Side-chain replacements in a nanobody against a phage ABA sandwich protein

The target is a phage ABA sandwich domain-containing protein from Burkholderiales.

Target sequence: MEDRDFLKLAAKAAGLPLSSEWDSAREGILIGEGAGDLKPWNPLADNGEALQLAVTLRLWLHVEKYGASARRPGDAWLGCEAHKYGGIEAATRRAIVRVAAAIGKEQ

Starting nanobody, numbered sequentially along the chain: EVQLVESGGGVVQPGGSLRLSCAASGFTDIIFRMYWYRQAAGIERELIASIESGGAADYVDSVKGRFTISRDNSENTMYLQMNSLRAEDTGLYYCASLDSSRESPDSEENLYWGQGTLVTVSS

Predicted starting complex, target first:
């Protein structure tokens, strides 16, 4: 599954008004309810957007030296290795987004 | 080639104990997260415990206080100490480990799997 697909599902899980467009210059999917209100959104690359996504979905996080795990209560932990994603911050963002995408796929 | 090999299953009376082992091979680095699943006859496989490379463990409610997961990172080996065993603990016990090369939204598709070791708790 490509990053764009994860982001679309994560936006769906969070109830964000998703545009079908990808903004290559800002490297994100566009969210908003009209041409003048569209904003790029990429919690894989932005710490604040990732944190807000985790807060909105009330995710559990566990961060350690070699990686990060995330889940909803009752689900299995989803892990992302720090060395694969370029560091612990990137692995944490990815774990949050992948759990959010799993939630969005259920919907 | 990645392989996970479970051992330590057997037949035990209710109230007894068993220790399961899972030897992992074919990995070049520390495995970030490993899991124990079990499957009773005619039921879907269920997660029962998991452990991170740093030692943090998580359990489902039905085994809390009876089972202890642990690992030896120097040998890429995970253990499950099962105490106070009950008839409902009978099943095939699987070791699983994170496969970081996969990114499915279905979390179980992101795991390597062992072949299982049978635990039978009977009077």
């Amino acid at each position: 599954m490509e990053d764009r697909d994860f982001l679309k599902l994560a936006a769906k899980a969070a109830g964000l008004p998703l545009s079908s467009e990808w903004d290559s210059a800002r490297e994100g999917i566009l969210i908003g309810e009209g041409a003048g209100d569209l904003k790029p959104w990429n919690p894989l690359a932005d710490n604040g957007e990732a944190l807000q996504l985790a807060v909105t979905l009330r995710l559990w996080l566990h961060v350690e030296k070699y990686g990060a795990s995330a889940r909803r209560p009752g689900d299995a932990w989803l892990g992302c290795e720090a060395h694969k994603y370029g560091g612990i911050e990137a692995a944490t963002r990815r774990a949050i987004v992948r759990v959010a995408a799993a939630i969005g796929k259920e919907q | 080639e990645v392989q996970l090999v479970e051992s330590g299953g057997g037949v035990v009376q209710p109230g007894g104990s068993l220790r399961l082992s899972c030897a992992a091979s074919g990995f070049t680095d520390i495995i970030f997260r490993m899991y124990w699943y079990r499957q009773a006859a005619g039921i879907e496989r269920e997660l029962i415990a998991s452990i991170e490379s740093g030692g943090a463990a998580d359990y489902v409610d039905s085994v809390k206080g009876r089972f202890t997961i642990s690992r030896d990172n120097s040998e890429n080996t995970m253990y499950l100490q099962m105490n106070s065993l009950r008839a409902e603990d009978t099943g095939l016990y699987y070791c699983a480990s994170l496969d970081s090369s996969r990114e499915s939204p279905d979390s179980e598709e992101n795991l390597y799997w062992g072949q299982g070791t049978l635990v039978t708790v009977s009077s």

All structures here are computed rather than measured, as is every verdict on whether a replacement strengthens binding, weakens it or leaves it alone.

The first design makes the replacement Ala56→Glu in the nanobody's CDR2, and it is predicted to bind worse than the starting sequence, which remains the reference for comparison. Alanine only grazes the target's His62. A longer, charged side chain may be hard to accommodate there, but the new complex cannot be modelled with confidence, so the cause is uncertain.

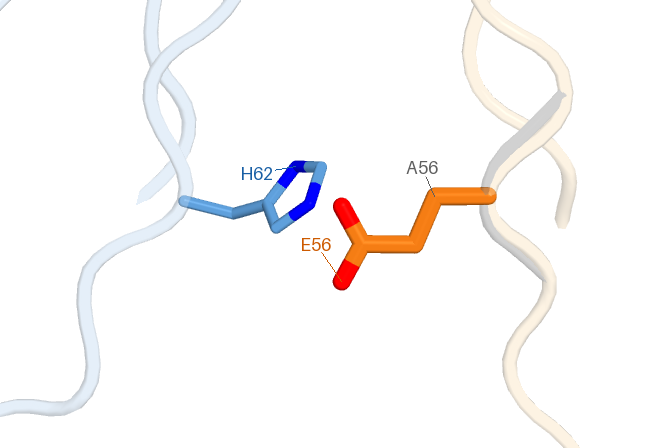
Ala56→Glu beside target His62, with the variant laid onto the earlier pose, the old side chain in gray, the new one in orange and the target in blue. Here and below, any dashes link polar atoms that lie close in one sampled model; the text counts only contacts that most of the models share.

With Ser107→Leu in CDR3, computed binding goes up. Serine just brushes the target's Ala76, while leucine extends that light contact to Trp77 and Leu78. A hydrophobic side chain plausibly suits this nonpolar stretch, although the contacts are thin and the binder's Ser100 loses a hydrogen bond to target Glu81. This design becomes the reference.

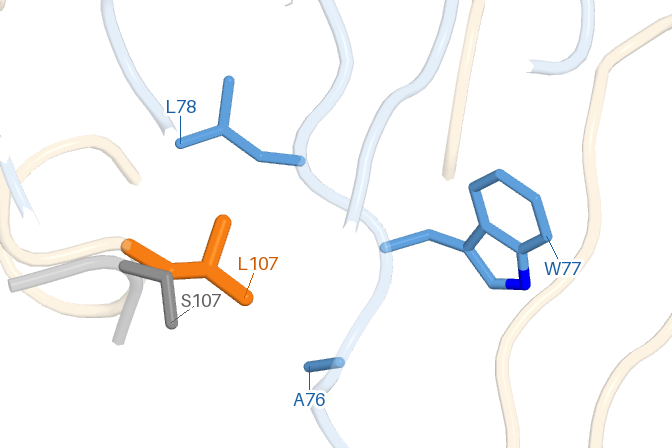
Ser107→Leu with the target's Ala76, Trp77 and Leu78.

Nearby in CDR3, Pro105→Val makes the modelled interaction stronger. Proline rests against the target's Met1, Phe6, Ala101, Ala102 and Lys105, and valine keeps all of these except Phe6. The contacts do not explain the gain, though removing proline's ring may let the loop settle more comfortably on this largely helical surface. Val105 is carried forward with Leu107.

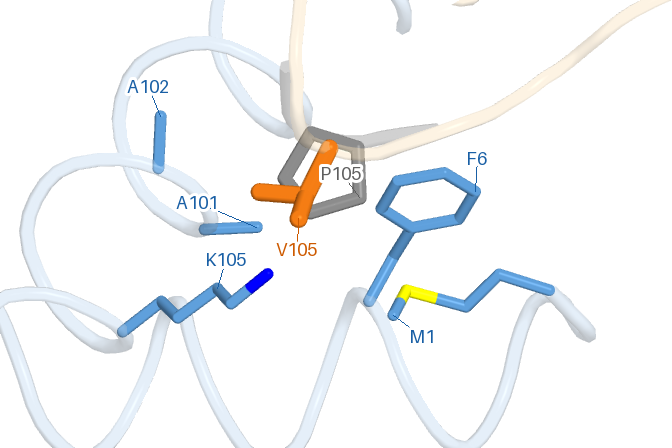
Pro105→Val among target Met1, Phe6, Ala101, Ala102 and Lys105.

Ser53→His, in CDR2, is predicted to be advantageous. Serine's hydrogen bond to the target's Glu64 gives way to histidine packing against Tyr66, which suggests that a ring beside this aromatic loop residue is worth more than the small polar contact. Elsewhere, binder Asp29 gains a hydrogen bond to target His83, and binder Glu103 a salt bridge to target Lys84, and these may contribute. His53 joins the reference.

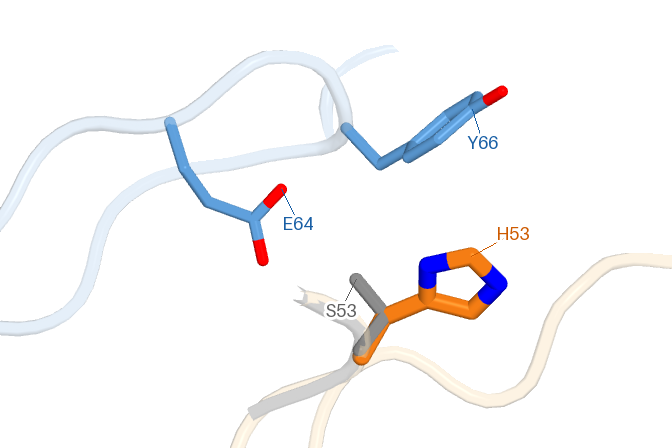
Ser53→His next to the target's Glu64 and Tyr66.

The next design carries Phe32→Val in CDR1, and its predicted affinity is lower. Phenylalanine spreads across the target's Glu64, Tyr66, Gly67, Ala68, Gly79 and Glu81. Glycines have no side chain, so strands containing them can offer a flat bed for an aromatic ring. Valine reaches only Gly67 and Glu81, probably leaving too much of that surface uncovered.

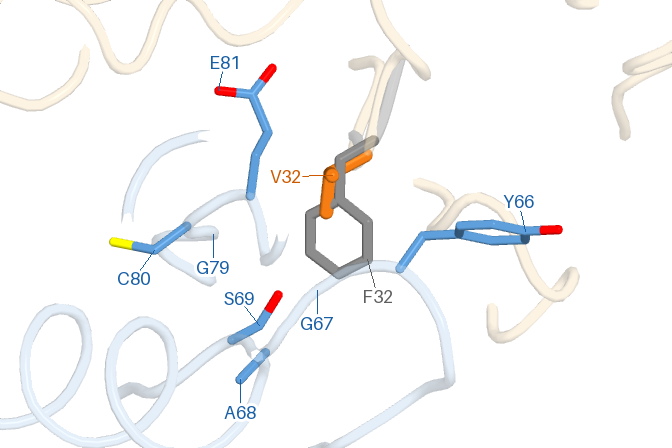
Phe32→Val with target residues including Tyr66, Gly67, Gly79 and Glu81.

Phe32→Leu at the same position also weakens the modelled interaction. Leucine covers more of the target than valine, touching Tyr66, Gly67, Gly79, Cys80 and Glu81, but it misses Glu64 and Ala68. The backbone of binder Gly54 also loses its hydrogen bond to target Glu64. Hydrophobic character alone seems a poor substitute for a broad, flat ring, and Phe32 stays.

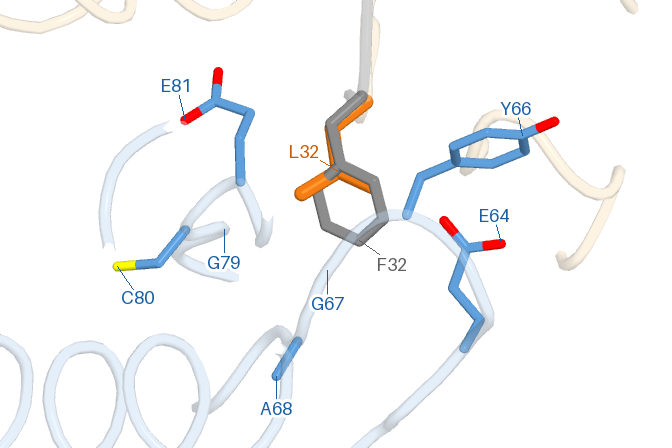
Phe32→Leu against target Glu64, Tyr66 to Ala68, and Gly79 to Glu81.

One residue along, Arg33→Leu raises computed binding. Arginine hydrogen-bonds to the target's Ser69 and lies against Trp77. Leucine keeps only the tryptophan contact, while the binder's Leu107 now settles against target Leu78. A compact nonpolar partner may serve Trp77 without the cost of drawing a charged group out of water. The reference now holds Leu33, His53, Val105 and Leu107.

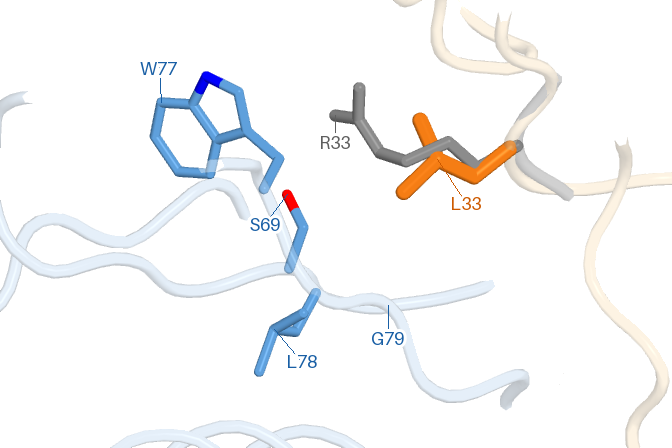
Arg33→Leu near the target's Ser69, Trp77, Leu78 and Gly79.

With Asp58→Phe in CDR2, the nanobody is predicted to bind far worse. Aspartate forms a salt bridge with the target's Arg71 and sits against Trp77. Phenylalanine has neither interaction, lying instead along target Gly74, Asp75 and Ala76. The new packing apparently falls well short of repaying the lost charge pair, so the reference keeps Asp58.

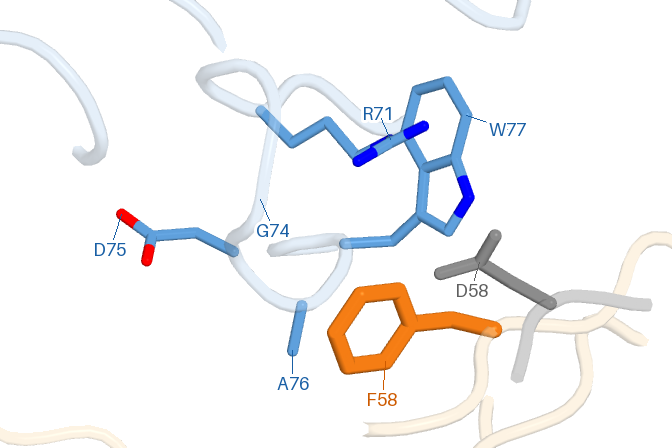
Asp58→Phe with target Arg71 and the stretch from Gly74 to Trp77.

Back in CDR1, Leu33→Phe is predicted to be severely damaging. The ring touches more of the target than leucine does, adding Ser69 and Gly79 to Trp77. Around it, however, the binder's Tyr35, Glu52 and Gly54 lose their hydrogen bonds to target Trp77, Ser69 and Glu64, respectively. The likely reading is that a wide, rigid side chain pushes its neighbours out of position. Leu33 is retained.

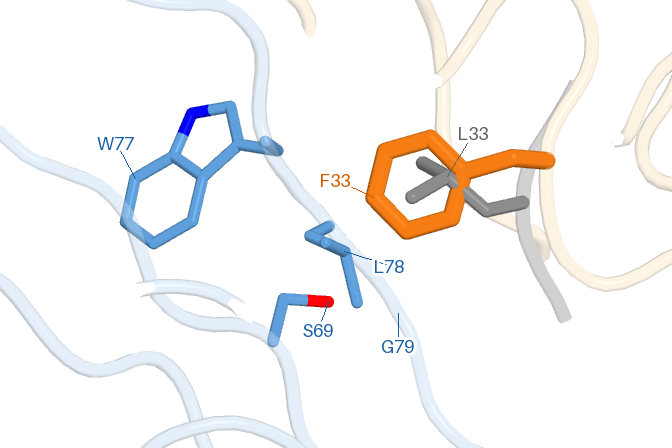
Leu33→Phe beside target Ser69, Trp77, Leu78 and Gly79.

Ser100→Asp in CDR3 leaves predicted affinity about the same. Both residues make a backbone hydrogen bond to the target's Lys84. Aspartate gives up serine's packing against that lysine and gains a hydrogen bond to target His83, but it also brings a negative charge close to target Glu81. These effects may roughly cancel, and the reference is unchanged.

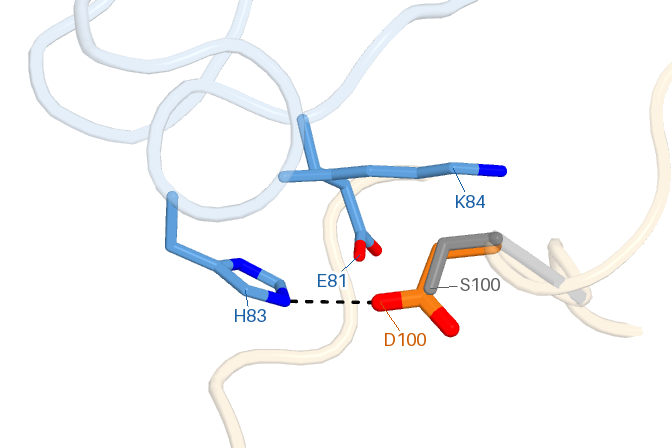
Ser100→Asp with the target's Glu81, His83 and Lys84.

After Glu52→Tyr in CDR2, computed binding goes down. Glutamate hydrogen-bonds to the target's His62 and Ser69, despite sitting near the similarly charged Glu64. Tyrosine keeps a bond to Ser69 and packs against His62, Glu64, Ser69 and Trp77, but makes no hydrogen bond to the histidine. The contacts alone do not show why this exchange comes out behind, and it is not kept.

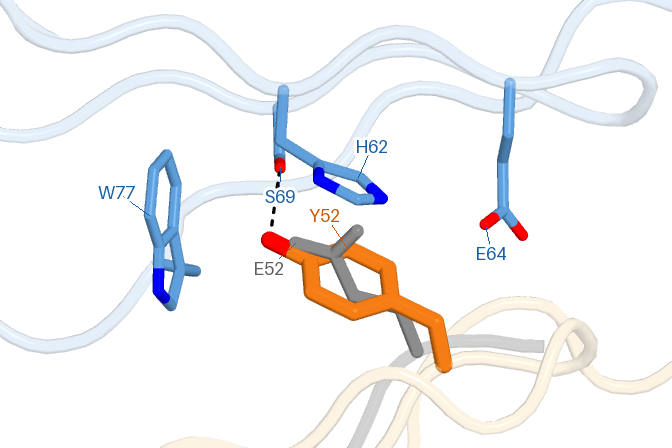
Glu52→Tyr among target His62, Glu64, Ser69 and Trp77.

Glu52→Phe is predicted to be tolerated, with binding close to that of the reference. Phenylalanine touches the same target residues as tyrosine and has neither of glutamate's hydrogen bonds. Ring packing and relief from charge repulsion can apparently compensate for those bonds, so losing the one to target His62 cannot by itself explain the tyrosine result. Perhaps tyrosine's hydroxyl is awkward to fit. Glu52 stays in place.

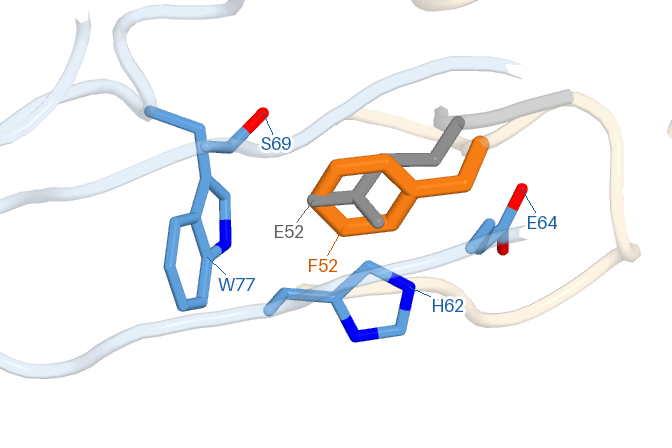
Glu52→Phe with the target's His62, Glu64, Ser69 and Trp77.

The charge reversal Glu103→Arg in CDR3 makes little difference to the modelled interaction. Glutamate forms salt bridges with the target's Arg94 and Arg98 and a hydrogen bond with Tyr85, while lying near the negative Asp3. Arginine inverts the arrangement, pairing with Asp3 and sitting close to those arginines. Both residues touch target Phe6 and bond to the backbone of Met1. This patch of mixed charge seems to offer either sign a partner, and the reference keeps Glu103.

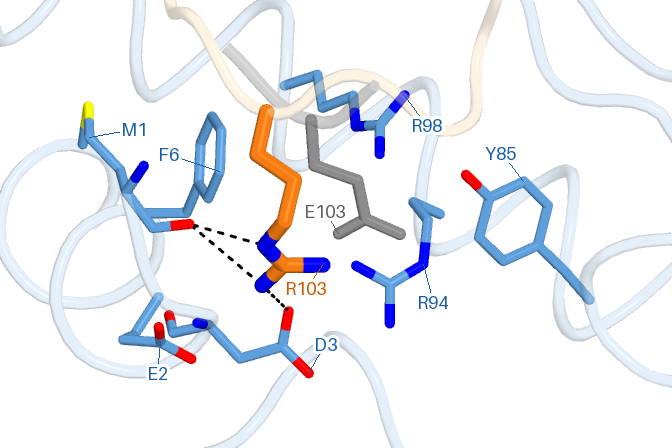
Glu103→Arg surrounded by target Met1, Glu2, Asp3, Phe6, Tyr85, Arg94 and Arg98.

Glu52→Asp shortens the CDR2 side chain by one carbon, and predicted affinity is lower. Aspartate still hydrogen-bonds to the target's His62 and remains near Glu64, but no longer bonds to Ser69. Binder Leu33 also loses its contact with target Trp77. Aspartate appears to keep the drawback of the charge without glutamate's reach or phenylalanine's packing, and it is set aside.

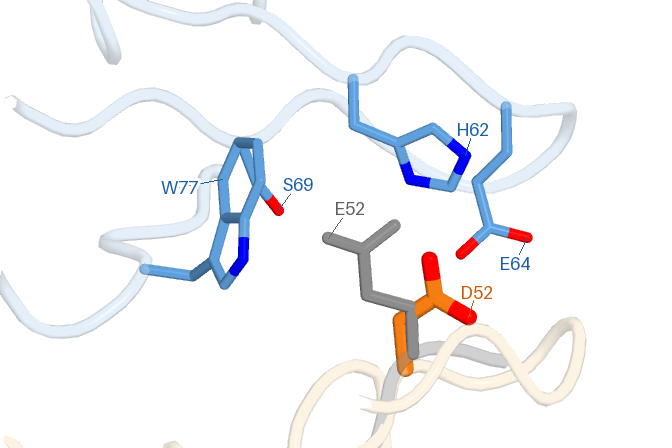
Glu52→Asp near target His62, Glu64, Ser69 and Trp77.

With Asp58→Tyr, the modelled interaction gets much weaker. Tyrosine lies against the target's Arg71 and Trp77, the same partners that aspartate has, but it cannot form the salt bridge. Both aromatic replacements at this position fare badly despite touching different parts of the target, which points to a need for the negative charge, possibly along with small size. Asp58 remains.

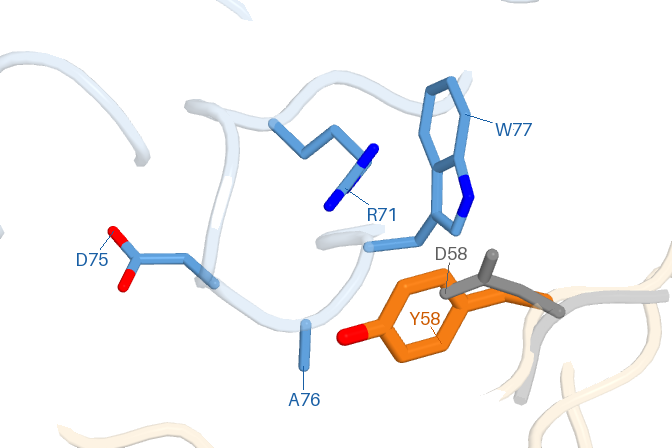
Asp58→Tyr beside the target's Arg71, Asp75, Ala76 and Trp77.

The design with Tyr35→Trp in CDR1 is predicted to bind worse. Tyrosine hydrogen-bonds to the backbone of the target's Trp77, whereas the incoming tryptophan makes only glancing contact with that residue. Hydrogen bonds depend on distance and direction, and the larger ring probably cannot put a polar group where tyrosine holds its hydroxyl. The reference keeps Tyr35.

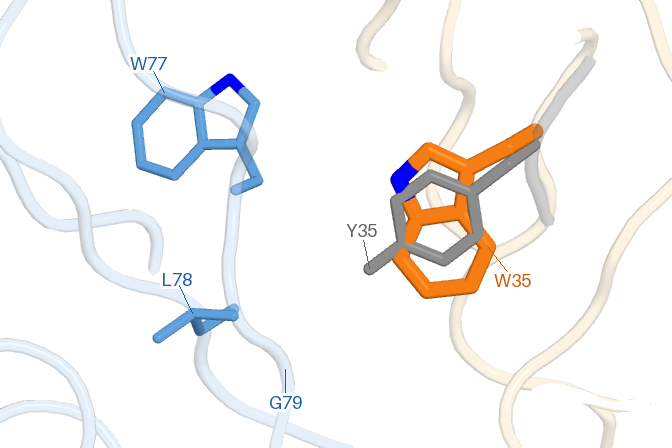
Tyr35→Trp alongside target Trp77, Leu78 and Gly79.

Ser50→Arg in CDR2 sends computed binding sharply down. Serine scarcely reaches the target's Trp77, while arginine presses against it and hydrogen-bonds to Ser69. Meanwhile, binder Leu33 and Tyr35 lose their interactions with Trp77, and framework Leu47 loses its contact with target Ala76. The long, charged side chain seems to intrude on a site its neighbours already serve well, and Ser50 is retained.

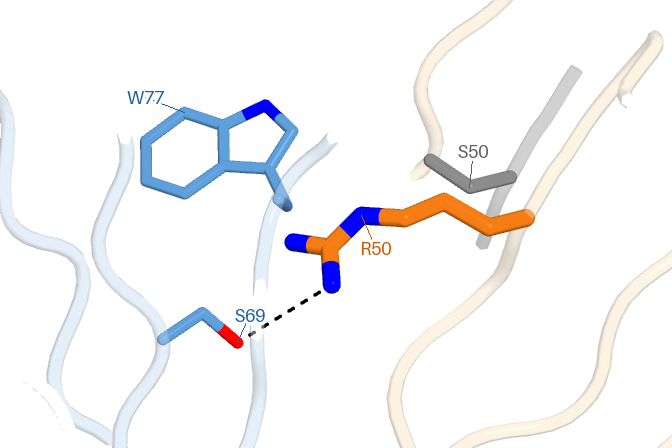
Ser50→Arg with the target's Ser69 and Trp77.

Phe32→Gly removes the CDR1 side chain altogether, and predicted affinity is far lower. All of the ring's packing across the target strands disappears, and glycine offers only a backbone hydrogen bond to target Glu81. The loss is greater than with valine or leucine, which fits the idea that covering this surface matters. The reference stands.

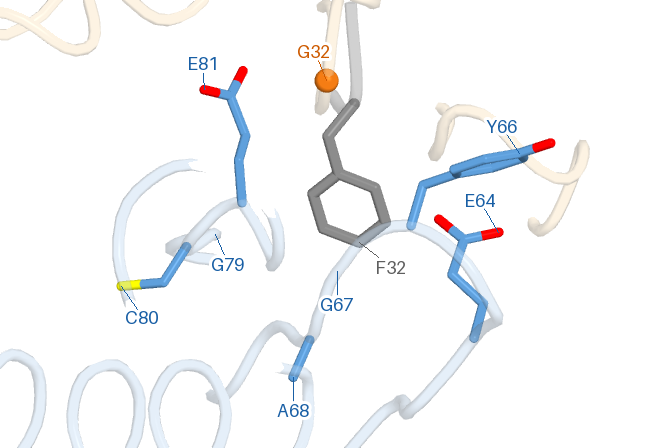
Phe32→Gly with target Glu64, Tyr66 to Ala68, and Gly79 to Glu81.

The best design of the series combines Arg33→Leu, Ser53→His, Pro105→Val and Ser107→Leu. It is predicted to bind far better than the starting nanobody, and its interface is modelled with confidence.

Its sequence: EVQLVESGGGVVQPGGSLRLSCAASGFTDIIFLMYWYRQAAGIERELIASIEHGGAADYVDSVKGRFTISRDNSENTMYLQMNSLRAEDTGLYYCASLDSSRESVDLEENLYWGQGTLVTVSS

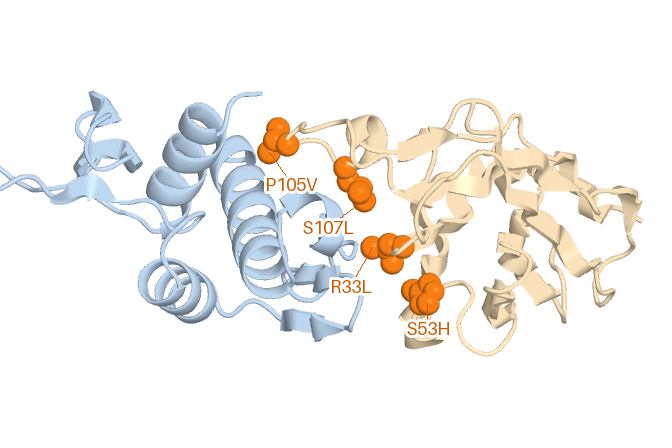
The whole final complex, with the target in pale blue, the binder in pale orange and the side chains that differ from the start as orange spheres.

Against this target, the predictions favor a binder that covers the strand surface while preserving a few well-placed polar interactions. Binder position 32 does best with phenylalanine lying over target Gly67 and Gly79. Position 58 favors aspartate facing target Arg71, and position 35 a tyrosine that can bond to the backbone of target Trp77. Around that tryptophan, moderate size is preferred, with leucine at binder position 33 and a small serine at 50.

Further out, the models favor histidine at 53 against target Tyr66, valine at 105 against target Ala101 and Ala102, and leucine at 107 beside target Leu78. Other binder positions allow some choice: serine or aspartate at 100, and glutamate or arginine at 103. Position 52 is selective in a less obvious way, accepting glutamate or phenylalanine but doing worse with aspartate or tyrosine.

The predictions argue against shrinking the binder's Phe32, exchanging Asp58 for an aromatic residue, putting tryptophan at 35 or, with less structural support, placing glutamate at 56. They also strongly disfavor crowding the target's Trp77 with phenylalanine at 33 or arginine at 50, where a larger side chain gains contacts of its own while its neighbours lose theirs.